Shaping a minibinder against a Rhizobiaceae endoglucanase

The site on this endoglucanase from Rhizobiaceae posed a problem of mixed chemistry. A helix near the start of its chain offered aromatic and aliphatic side chains interspersed with arginines, while the neighboring helices and loops presented charges of both signs and exposed backbone. A binder had to cover the greasy surface and also replace the water around any polar groups it buried. All the structures and effects on binding described here were a model's estimates, presumably reasonable ones, and none was measured.

The target sequence was: MNRRVGYRAFARRLAVALSCVAVAAGSAQSAECMRGINLAGAEFGSLGQEYGTGYIYPSDKTIAYFKNKGFTGVRLPFLWERLQPKLYDKFNTAELKRLRATVKAIRSAGMQVVLDPHNYGRYEDQLIGSDGVPQSAFADFWRRLAATFASQDGVLFGLMNEPYGISAEDWLSAANSAISAIRQTGADNLILVPGTAWTGAHSWSGGDYGTPNANVMTGVTDPANNYAFEVHQYLDVDFSGKNDECSRAADAVKAITDMGDWLAAQGRRGFLGEFAVPTMPACQQSLKDMVAVVESRPDVWLGWSYWAAGDWWKPSEPLNIQPTDTGDRPQMQTLQGYFADRKICGG

The starting design, a minibinder of 93 residues, was: RRNRDRLREKIEGNSDFPLDDDDIDYIMEFLEQHPEFLRKFKRKLAEVVAFMDEGDDDEDEEEFEEMFFELFEFLYEFMKENGFDEPFRRRRR

Co-folded model of the target and the binder:
């Protein structure tokens, strides 16, 4: 019986035939305003470790918990190398199945999903744009990944987690290469474009990291004109999220305010892809302030995603909001009060 | 899933692959009249082709078939909504 071979050949012939037909560019499209959660786990471990031992994708129970708490989206970290073990090659079949199944579970729960290659602008610790990781490899990765999800409007493309150690100009070139490759598949999904310097809101317009993102990243070129800048902003002394305090909370709120002003002045939109507070009571007000500064400007901000939760996050991690046997974490209790008092994104 | 089983039956009516170049031409003619649907269909077809390119034929055969017939169920239902009765039956050789 050759019916399955015939269907594959037919699908290819139809795709070739349709490649000759001009289509109108997709309309500019608003993503739904997002109250999001980073569900960490698929980026864990060393690259040689196996699924279920070194890393995991989020469970259905965890997805349901955040859905039931009023979250509307998931930022989903994973590793480029796990999905694509050799540059330019097809994806690892088992890993792609895990990613597709997880995206399907999140979407079936009614939430948006941000795909987050959590690689810091690198593949096997080599920068995108180096001899070992040409920009064309990054473009090839996104071509394959975008084609996989091209018809799924609730799937957002997070180009790269926190590029650093690369100039804003070189990063812009890599980002534009990936965006072009995404659009060549016909995908018109919303693209979240980070800057360099860990894509920090506090350093977007200045700082000690070379030419600021603000001076360069307006050079993003997207034929579909469906993108937003992704920034991250922590509240601790060095804005890294590694210190168990929120002493820079006022500076972080100002950074998001200033980023919002820049976005408005440029006619661009933004997404706060990572922020967090520790559990101490003083930081719970800071959590509300960060959400409020984003949600007060829905014409500029598409939303936010909190860092983080995940099935393997330990209760001892200060920023973690994965529920425990005793119930909701302090940050979740704070957010529940906020959600009860405020419609999503100014609504 | 029940609709996909019925559509599979309509496509697989005998031992040979039932879809040919005449079916491609017919689908093309329809899609060119419906540019918004054409855009959505091309994206779904891109997913099917990406699955073929990234998968291995024998291990992924059942999932490929599900994707393929979901794609044609999507096309079939839209063609019916737009006045094309029984889109595949009359084009068999």
């Amino acid at each position: 019986m050759n019916r399955r071979v015939g269907y594959r050949a037919f699908a290819r012939r139809l795709a070739v035939a349709l490649s000759c037909v001009a289509v109108a560019a997709g309309s500019a499209q608003s993503a739904e305003c997002m109250r999001g959660i980073n569900l960490a786990g698929a980026e864990f471990g060393s690259l040689g470790q196996e699924y279920g031992t070194g890393y995991i994708y989020p469970s259905d129970k965890t997805i349901a918990y955040f859905k039931n708490k009023g979250f509307t989206g998931v930022r989903l970290p994973f590793l480029w190398e796990r999905l694509q073990p050799k540059l330019y090659d097809k994806f690892n079949t088992a890993e792609l199945k895990r990613l597709r199944a997880t995206v399907k579970a999140i979407r079936s729960a009614g939430m948006q999903v941000v795909l987050d290659p959590h690689n810091y602008g690198r593949y096997e610790d080599q920068l995108i744009g180096s001899d070992g990781v040409p920009q064309s490899a990054f473009a090839d990765f996104w071509r394959r990944l975008a084609a996989t999800f091209a018809s799924q409007d609730g799937v957002l493309f997070g180009l790269m987690n926190e590029p650093y150690g690369i100039s804003a100009e070189d990063w812009l070139s890599a980002a534009n290469s990936a965006i072009s490759a995404i659009r060549q598949t016909g995908a018109d999904n919303l693209i979240l474009v980070p800057g360099t310097a860990w894509t920090g809101a506090h350093s977007w317009s200045g700082g000690d990291y070379g030419t600021p993102n603000a001076n360069v990243m307006t050079g993003v070129t997207d034929p579909a004109n469906n993108y937003a800048f992704e920034v991250h902003q922590y509240l601790d002394v060095d804005f890294s999220g590694k210190n168990d305090e929120c002493s820079r909370a006022a500076d972080a709120v100002k950074a998001i305010t200033d980023m919002g002003d820049w976005l408005a002045a440029q006619g661009r939109r933004g997404f706060l892809g990572e922020f967090a507070v520790p559990t101490m009571p003083a930081c719970q007000q800071s959590l509300k302030d960060m959400v409020a500064v984003v949600e007060s400007r829905p014409d500029v901000w598409l939303g936010w995603s909190y860092w983080a939760a995940g099935d393997w996050w330990k209760p001892s991690e200060p920023l973690n909001i994965q529920p425990t046997d005793t119930g909701d974490r302090p940050q979740m209790q704070t957010l529940q009060g906020y959600f009860a008092d405020r419609k999503i994104c100014g609504g | 899933r029940r609709n996909r089983d019925r559509l599979r039956e309509k496509i697989e009516g005998n031992s040979d692959f039932p879809l040919d170049d005449d079916d491609i031409d017919y689908i093309m003619e329809f899609l060119e009249q419906h540019p918004e649907f054409l855009r959505k269909f091309k994206r779904k077809l891109a997913e099917v082709v990406a699955f073929m390119d990234e998968g291995d034929d024998d291990e992924d055969e059942e999932e490929f078939e599900e994707m393929f017939f979901e794609l044609f169920e999507f096309l079939y239902e839209f063609m019916k909504e737009n006045g094309f009765d029984e889109p595949f039956r009359r084009r068999r050789r």

Each mutant carried one change and was compared with the working design, meaning the best binder up to that point.

The first mutant had aspartate in place of Glu54. In the binder's third helix, this glutamate lay against the target's Lys90, Phe91, Leu96 and Arg144, with a hydrogen bond to the Phe91 backbone and a salt bridge to Arg144. In the computational screen, the change was predicted to weaken binding, and the complex could no longer be modeled with confidence. Aspartate keeps the charge but is one methylene shorter, so it probably could not reach both polar partners. Glu54 stayed.

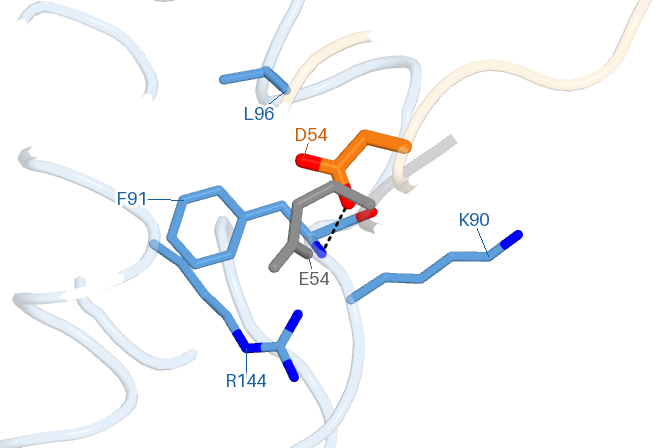
Aspartate in place of Glu54 near the target's Lys90, Phe91, Leu96 and Arg144, with the old side chain gray, the new one orange and target residues blue. Dashes in these pictures mark polar contacts in a single prediction; the text counts only contacts that most of the models share.

In the same helix, alanine was tried in place of Val49, which only grazed the target's Ala11, Arg12 and Ala15. The prediction for binding was unfavorable, with no reliable placement of the binder. Such light contacts hardly explained the loss, though valine may have filled space that supported the packing around it. The valine was kept.

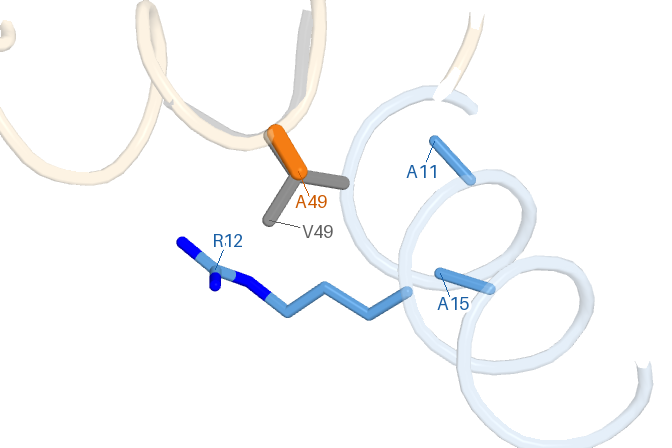
Alanine in place of Val49, beside the target's Ala11, Arg12 and Ala15.

Next came arginine in place of Lys42, a third-helix residue that rested on the target's Leu18 and hydrogen-bonded to its backbone. As modeled, the change appeared to enhance binding. Arginine still lay on Leu18, but it also touched the target's Gly186, and its hydrogen bond went to the backbone of Gln184. Its longer reach and broad guanidinium group probably let it link these separate parts of the target, although the binder's Leu31 and Phe68 each lost some packing. This mutant became the working design.

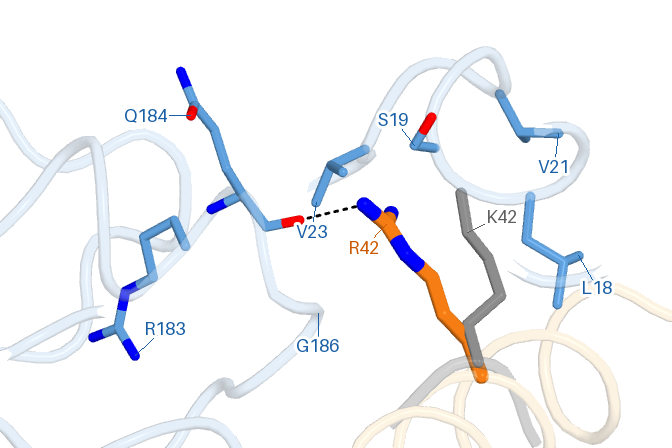
Arginine in place of Lys42, with target residues including Leu18, Gln184 and Gly186.

In the binder's second helix, isoleucine was put in place of Glu32, which just brushed the target's Val21. The screen predicted essentially unchanged binding. Isoleucine found no lasting contact, and a salt bridge from the binder's Glu61 to the target's Arg8 dropped out. The position seemed too peripheral for a hydrophobic side chain to bury anything useful, and the change was not adopted.

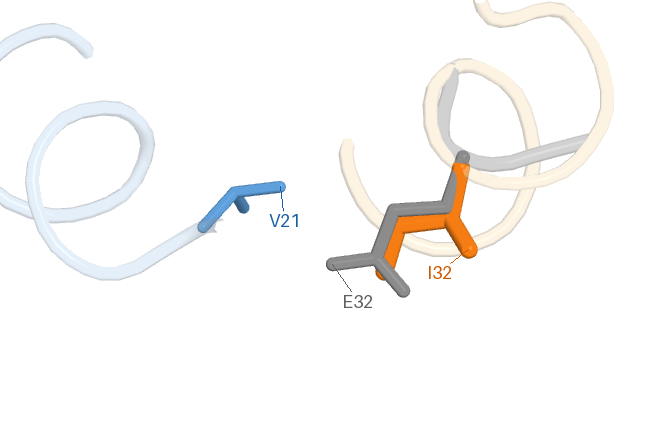
Isoleucine in place of Glu32, near the target's Val21.

Another mutant had aspartate in place of Arg42, the residue spanning the target's Leu18, Gln184 and Gly186. The computed effect was strongly unfavorable, and no trustworthy complex emerged. A short carboxylate cannot donate a hydrogen bond to a backbone carbonyl, and it would probably be repelled by the target's nearby Asp188. Arginine remained.

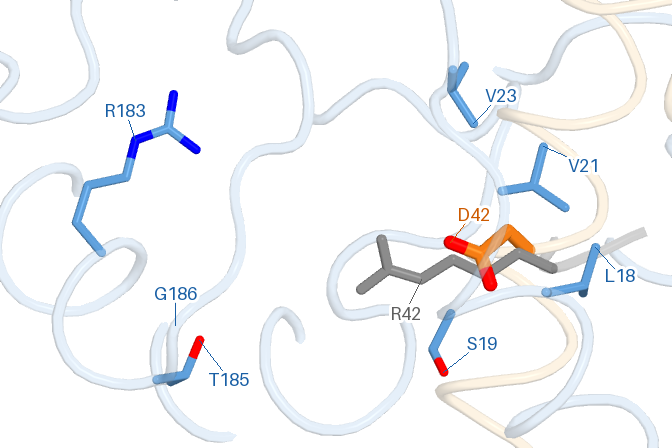
Aspartate in place of Arg42, with target residues including Leu18, Arg183 and Gly186.

Arginine was then modeled in place of Glu47. From the third helix, this glutamate fitted against the target's Thr148 through Ser151, hydrogen-bonding to the backbone of Ala150 and Ser151 and to the serine side chain. The change appeared to impair binding severely in the model, leaving the binder's position uncertain. A carboxylate accepts hydrogen bonds from backbone amides and hydroxyls, whereas the bulkier arginine is a donor, so it probably could not fit the same loop. Glu47 was retained.

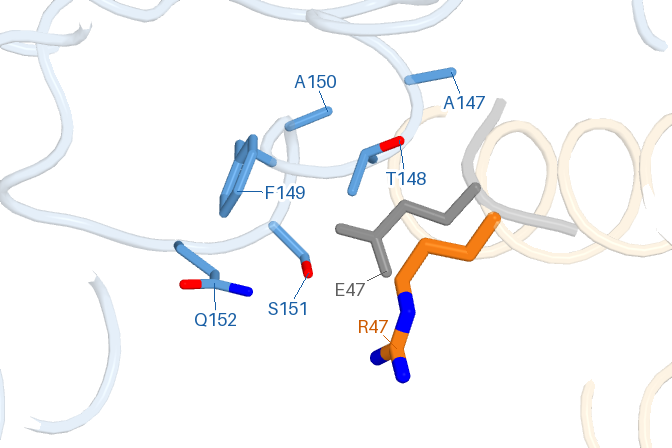
Arginine in place of Glu47, beside the target's stretch from Ala147 to Gln152.

In the fourth helix, glutamine went in place of Phe64, whose ring lay against the target's Tyr7 and Arg8. Binding was predicted to stay about the same. Glutamine traded that packing for a hydrogen bond to Arg8. Elsewhere, the binder's Val49 and Met52 settled onto the target's Ala11, while other contacts, including Glu61's salt bridge, disappeared. The gains and losses plausibly canceled, and the working design kept its phenylalanine.

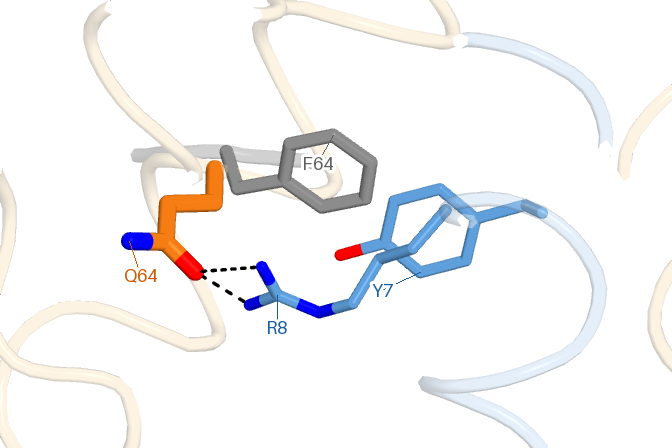
Glutamine in place of Phe64, next to the target's Tyr7 and Arg8.

Glutamine was also tried in place of Gly13, which sat in the loop after the binder's first helix and had only fleeting contact with the target's Arg3. The prediction showed no real effect. The new side chain engaged nothing consistently and presumably faced solvent, so the glycine was left as it was.

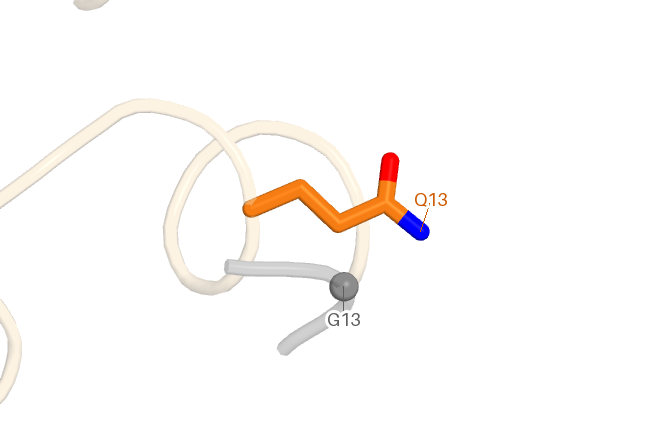
Glutamine in place of Gly13, with the old binder laid onto the new pose and no target residue close enough to draw.

Back in the third helix, tyrosine was modeled in place of Arg42, with its packing on the target's Leu18 and Gly186 and its bond to the Gln184 backbone. Predicted binding appeared to suffer greatly, and the model found no dependable arrangement of the two proteins. Tyrosine can donate a hydrogen bond, but it is rigid and uncharged. Taken with the lysine, arginine and aspartate results, this suggested a need for a long, flexible, positive side chain. Arg42 stayed.

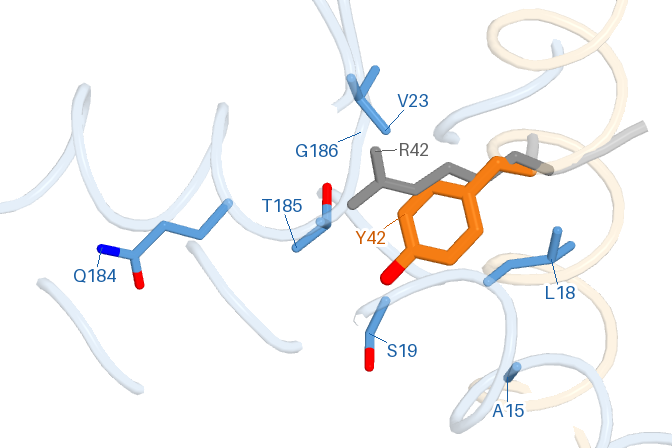
Tyrosine in place of Arg42, with target residues including Leu18, Gln184 and Gly186.

The next mutant had proline in place of Glu32, the second-helix residue at the fringe of the target's Val21. The screen predicted little difference in binding. Proline packed on Val21, and the binder's Leu31 and Phe68 regained contacts with the target's Leu18 and Phe10, but Arg42 lost its hold on Gln184 and Gly186. Proline usually disturbs helices, so its tolerance here, like that of isoleucine, suggested that little depended on this side chain. It was not carried forward.

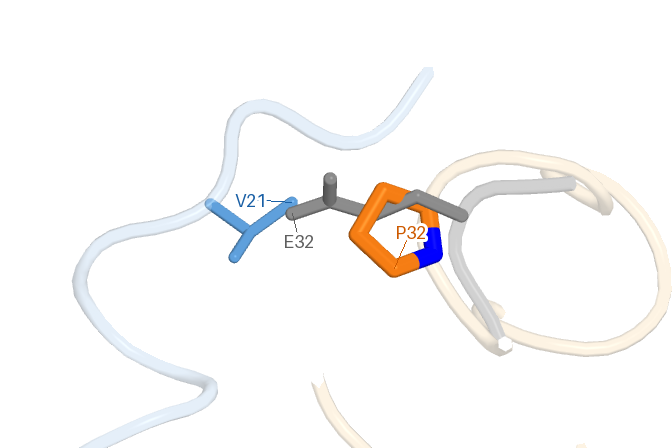
Proline in place of Glu32, near the target's Val21.

Glutamine was put in place of Met52, which reached from the third helix to lie along the target's Arg8 and Arg12. The computed effect was neutral. Glutamine gave up Arg12 but still packed on Arg8 and hydrogen-bonded to its backbone, while the binder's Val49 gained contact with the target's Ala11. A polar bond may have made up for the lost packing. Methionine remained.

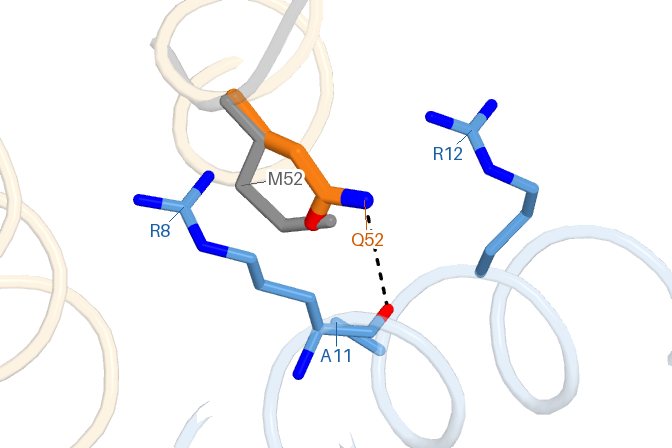
Glutamine in place of Met52, beside the target's Arg8, Ala11 and Arg12.

Phenylalanine was then modeled in place of Lys44, a third-helix residue that scarcely met the target's Ser151. It appeared to impair predicted binding badly, and the binder could not be confidently positioned. The lysine's slight contact did not account for this. A rigid ring might have crowded the polar loop held by the neighboring Arg43 and Glu47, or disturbed the binder's own packing. The lysine was kept.

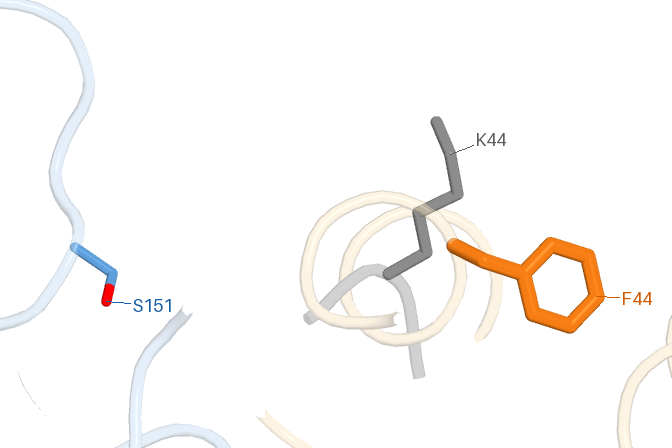
Phenylalanine in place of Lys44, near the target's Ser151.

In the fourth helix, asparagine went in place of Glu63, which formed a salt bridge with the target's Arg100. Binding was predicted to be largely unaffected. Asparagine had no persistent partner, but new contacts arose elsewhere, including a salt bridge between the binder's Asp57 and the target's Lys97. Either these compensated or the original bridge was worth little, as is common for ion pairs exposed to water. The change was set aside.

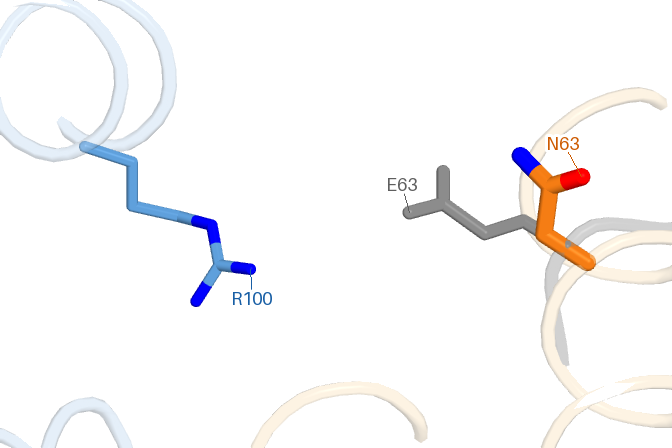
Asparagine in place of Glu63, near the target's Arg100.

Farther along that helix, tyrosine was tried in place of Leu75, which had no regular contact with the target. The prediction for binding was favorable. Tyrosine did not engage the target either, though the binder's Leu38 now packed on the target's Leu18, and Glu65 lost its packing on the target's Arg4. The contacts gave no clear explanation, but the larger ring may have adjusted how the binder's helices sat together. The tyrosine joined Arg42 in the working design.

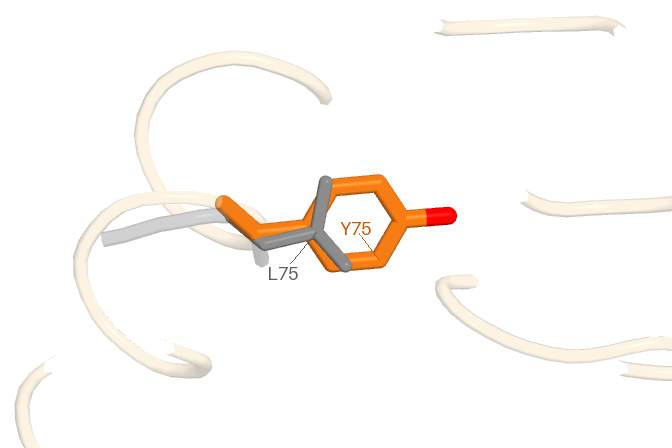
Tyrosine in place of Leu75, with no target residue close enough to draw.

Isoleucine was modeled in place of Met52, the residue lying along the target's Arg8 and Arg12. It appeared to leave predicted binding about where it was. Isoleucine packed on the same arginines, probably against their aliphatic stems. Together with the glutamine result, this suggested that various uncharged, medium-sized side chains could serve here. The working design kept Met52.

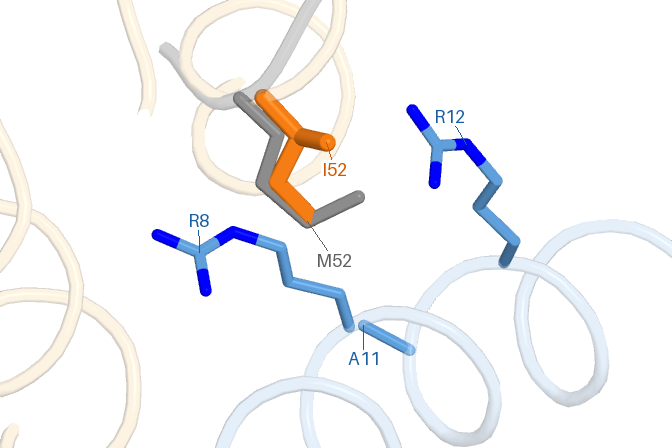
Isoleucine in place of Met52, beside the target's Arg8, Ala11 and Arg12.

Lysine was put in place of Arg43, which packed from the third helix against the target's Ala150, Ser151 and Asp188 and formed salt bridges with Asp153 and Asp188. The screen predicted weaker binding. Lysine preserved those contacts and added Gly186 and Ala187, so the contacts alone did not explain the decline. Arginine's flat guanidinium may bridge two carboxylates with better geometry than a single ammonium group can. Arg43 was retained.

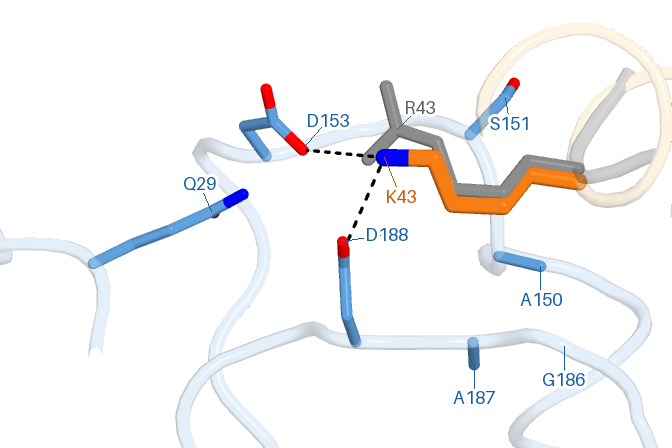
Lysine in place of Arg43, with target residues including Ser151, Asp153 and Asp188.

The best design overall carried arginine in place of Lys42 and tyrosine in place of Leu75. It was predicted to bind far better than the starting design, and its interface was modeled with confidence.

Its sequence was: RRNRDRLREKIEGNSDFPLDDDDIDYIMEFLEQHPEFLRKFRRKLAEVVAFMDEGDDDEDEEEFEEMFFELFEFYYEFMKENGFDEPFRRRRR

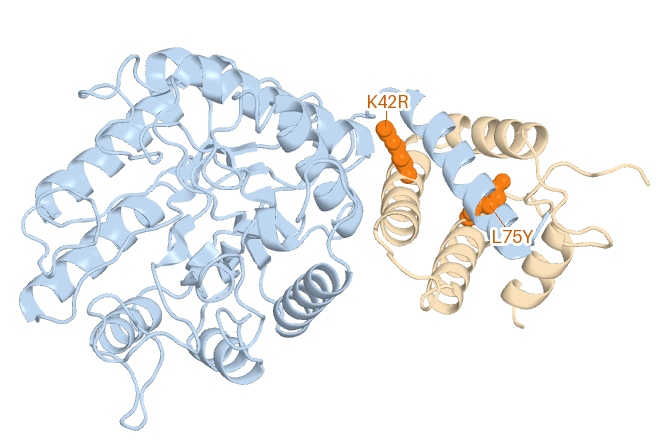
The whole final complex, with the target pale blue, the binder pale orange and the side chains that differ from the start as orange spheres.

The predictions favored a binder that combined a hydrophobic face with closely fitted polar anchors. The binder's Phe17, Ile24, Ile27, Met28, Phe41, Leu45, Phe68 and Phe72 helped cover the target's Tyr7, Phe10, Leu14 and Leu18, although none of these positions was varied. The anchors lay along the binder's third helix. Position 42 did best with arginine, reaching from the target's Leu18 to the Gln184 backbone, and position 43 with arginine facing Asp153 and Asp188. Position 47 favored glutamate to accept hydrogen bonds from the target's loop at Ala150 and Ser151, and position 54 favored glutamate's full length to reach Phe91 and Arg144.

The predictions also preferred Val49, Lys44 and Tyr75 in the binder, despite their having little or no target contact, while positions 13, 32, 52, 63 and 64 tolerated the replacements tried without gaining from them. The changes to avoid, by these calculations, were reversing the charge at 42 or 47, placing an aromatic ring at 42 or 44, shrinking the side chain at 49, and substituting a shorter residue of the same charge at 43 or 54.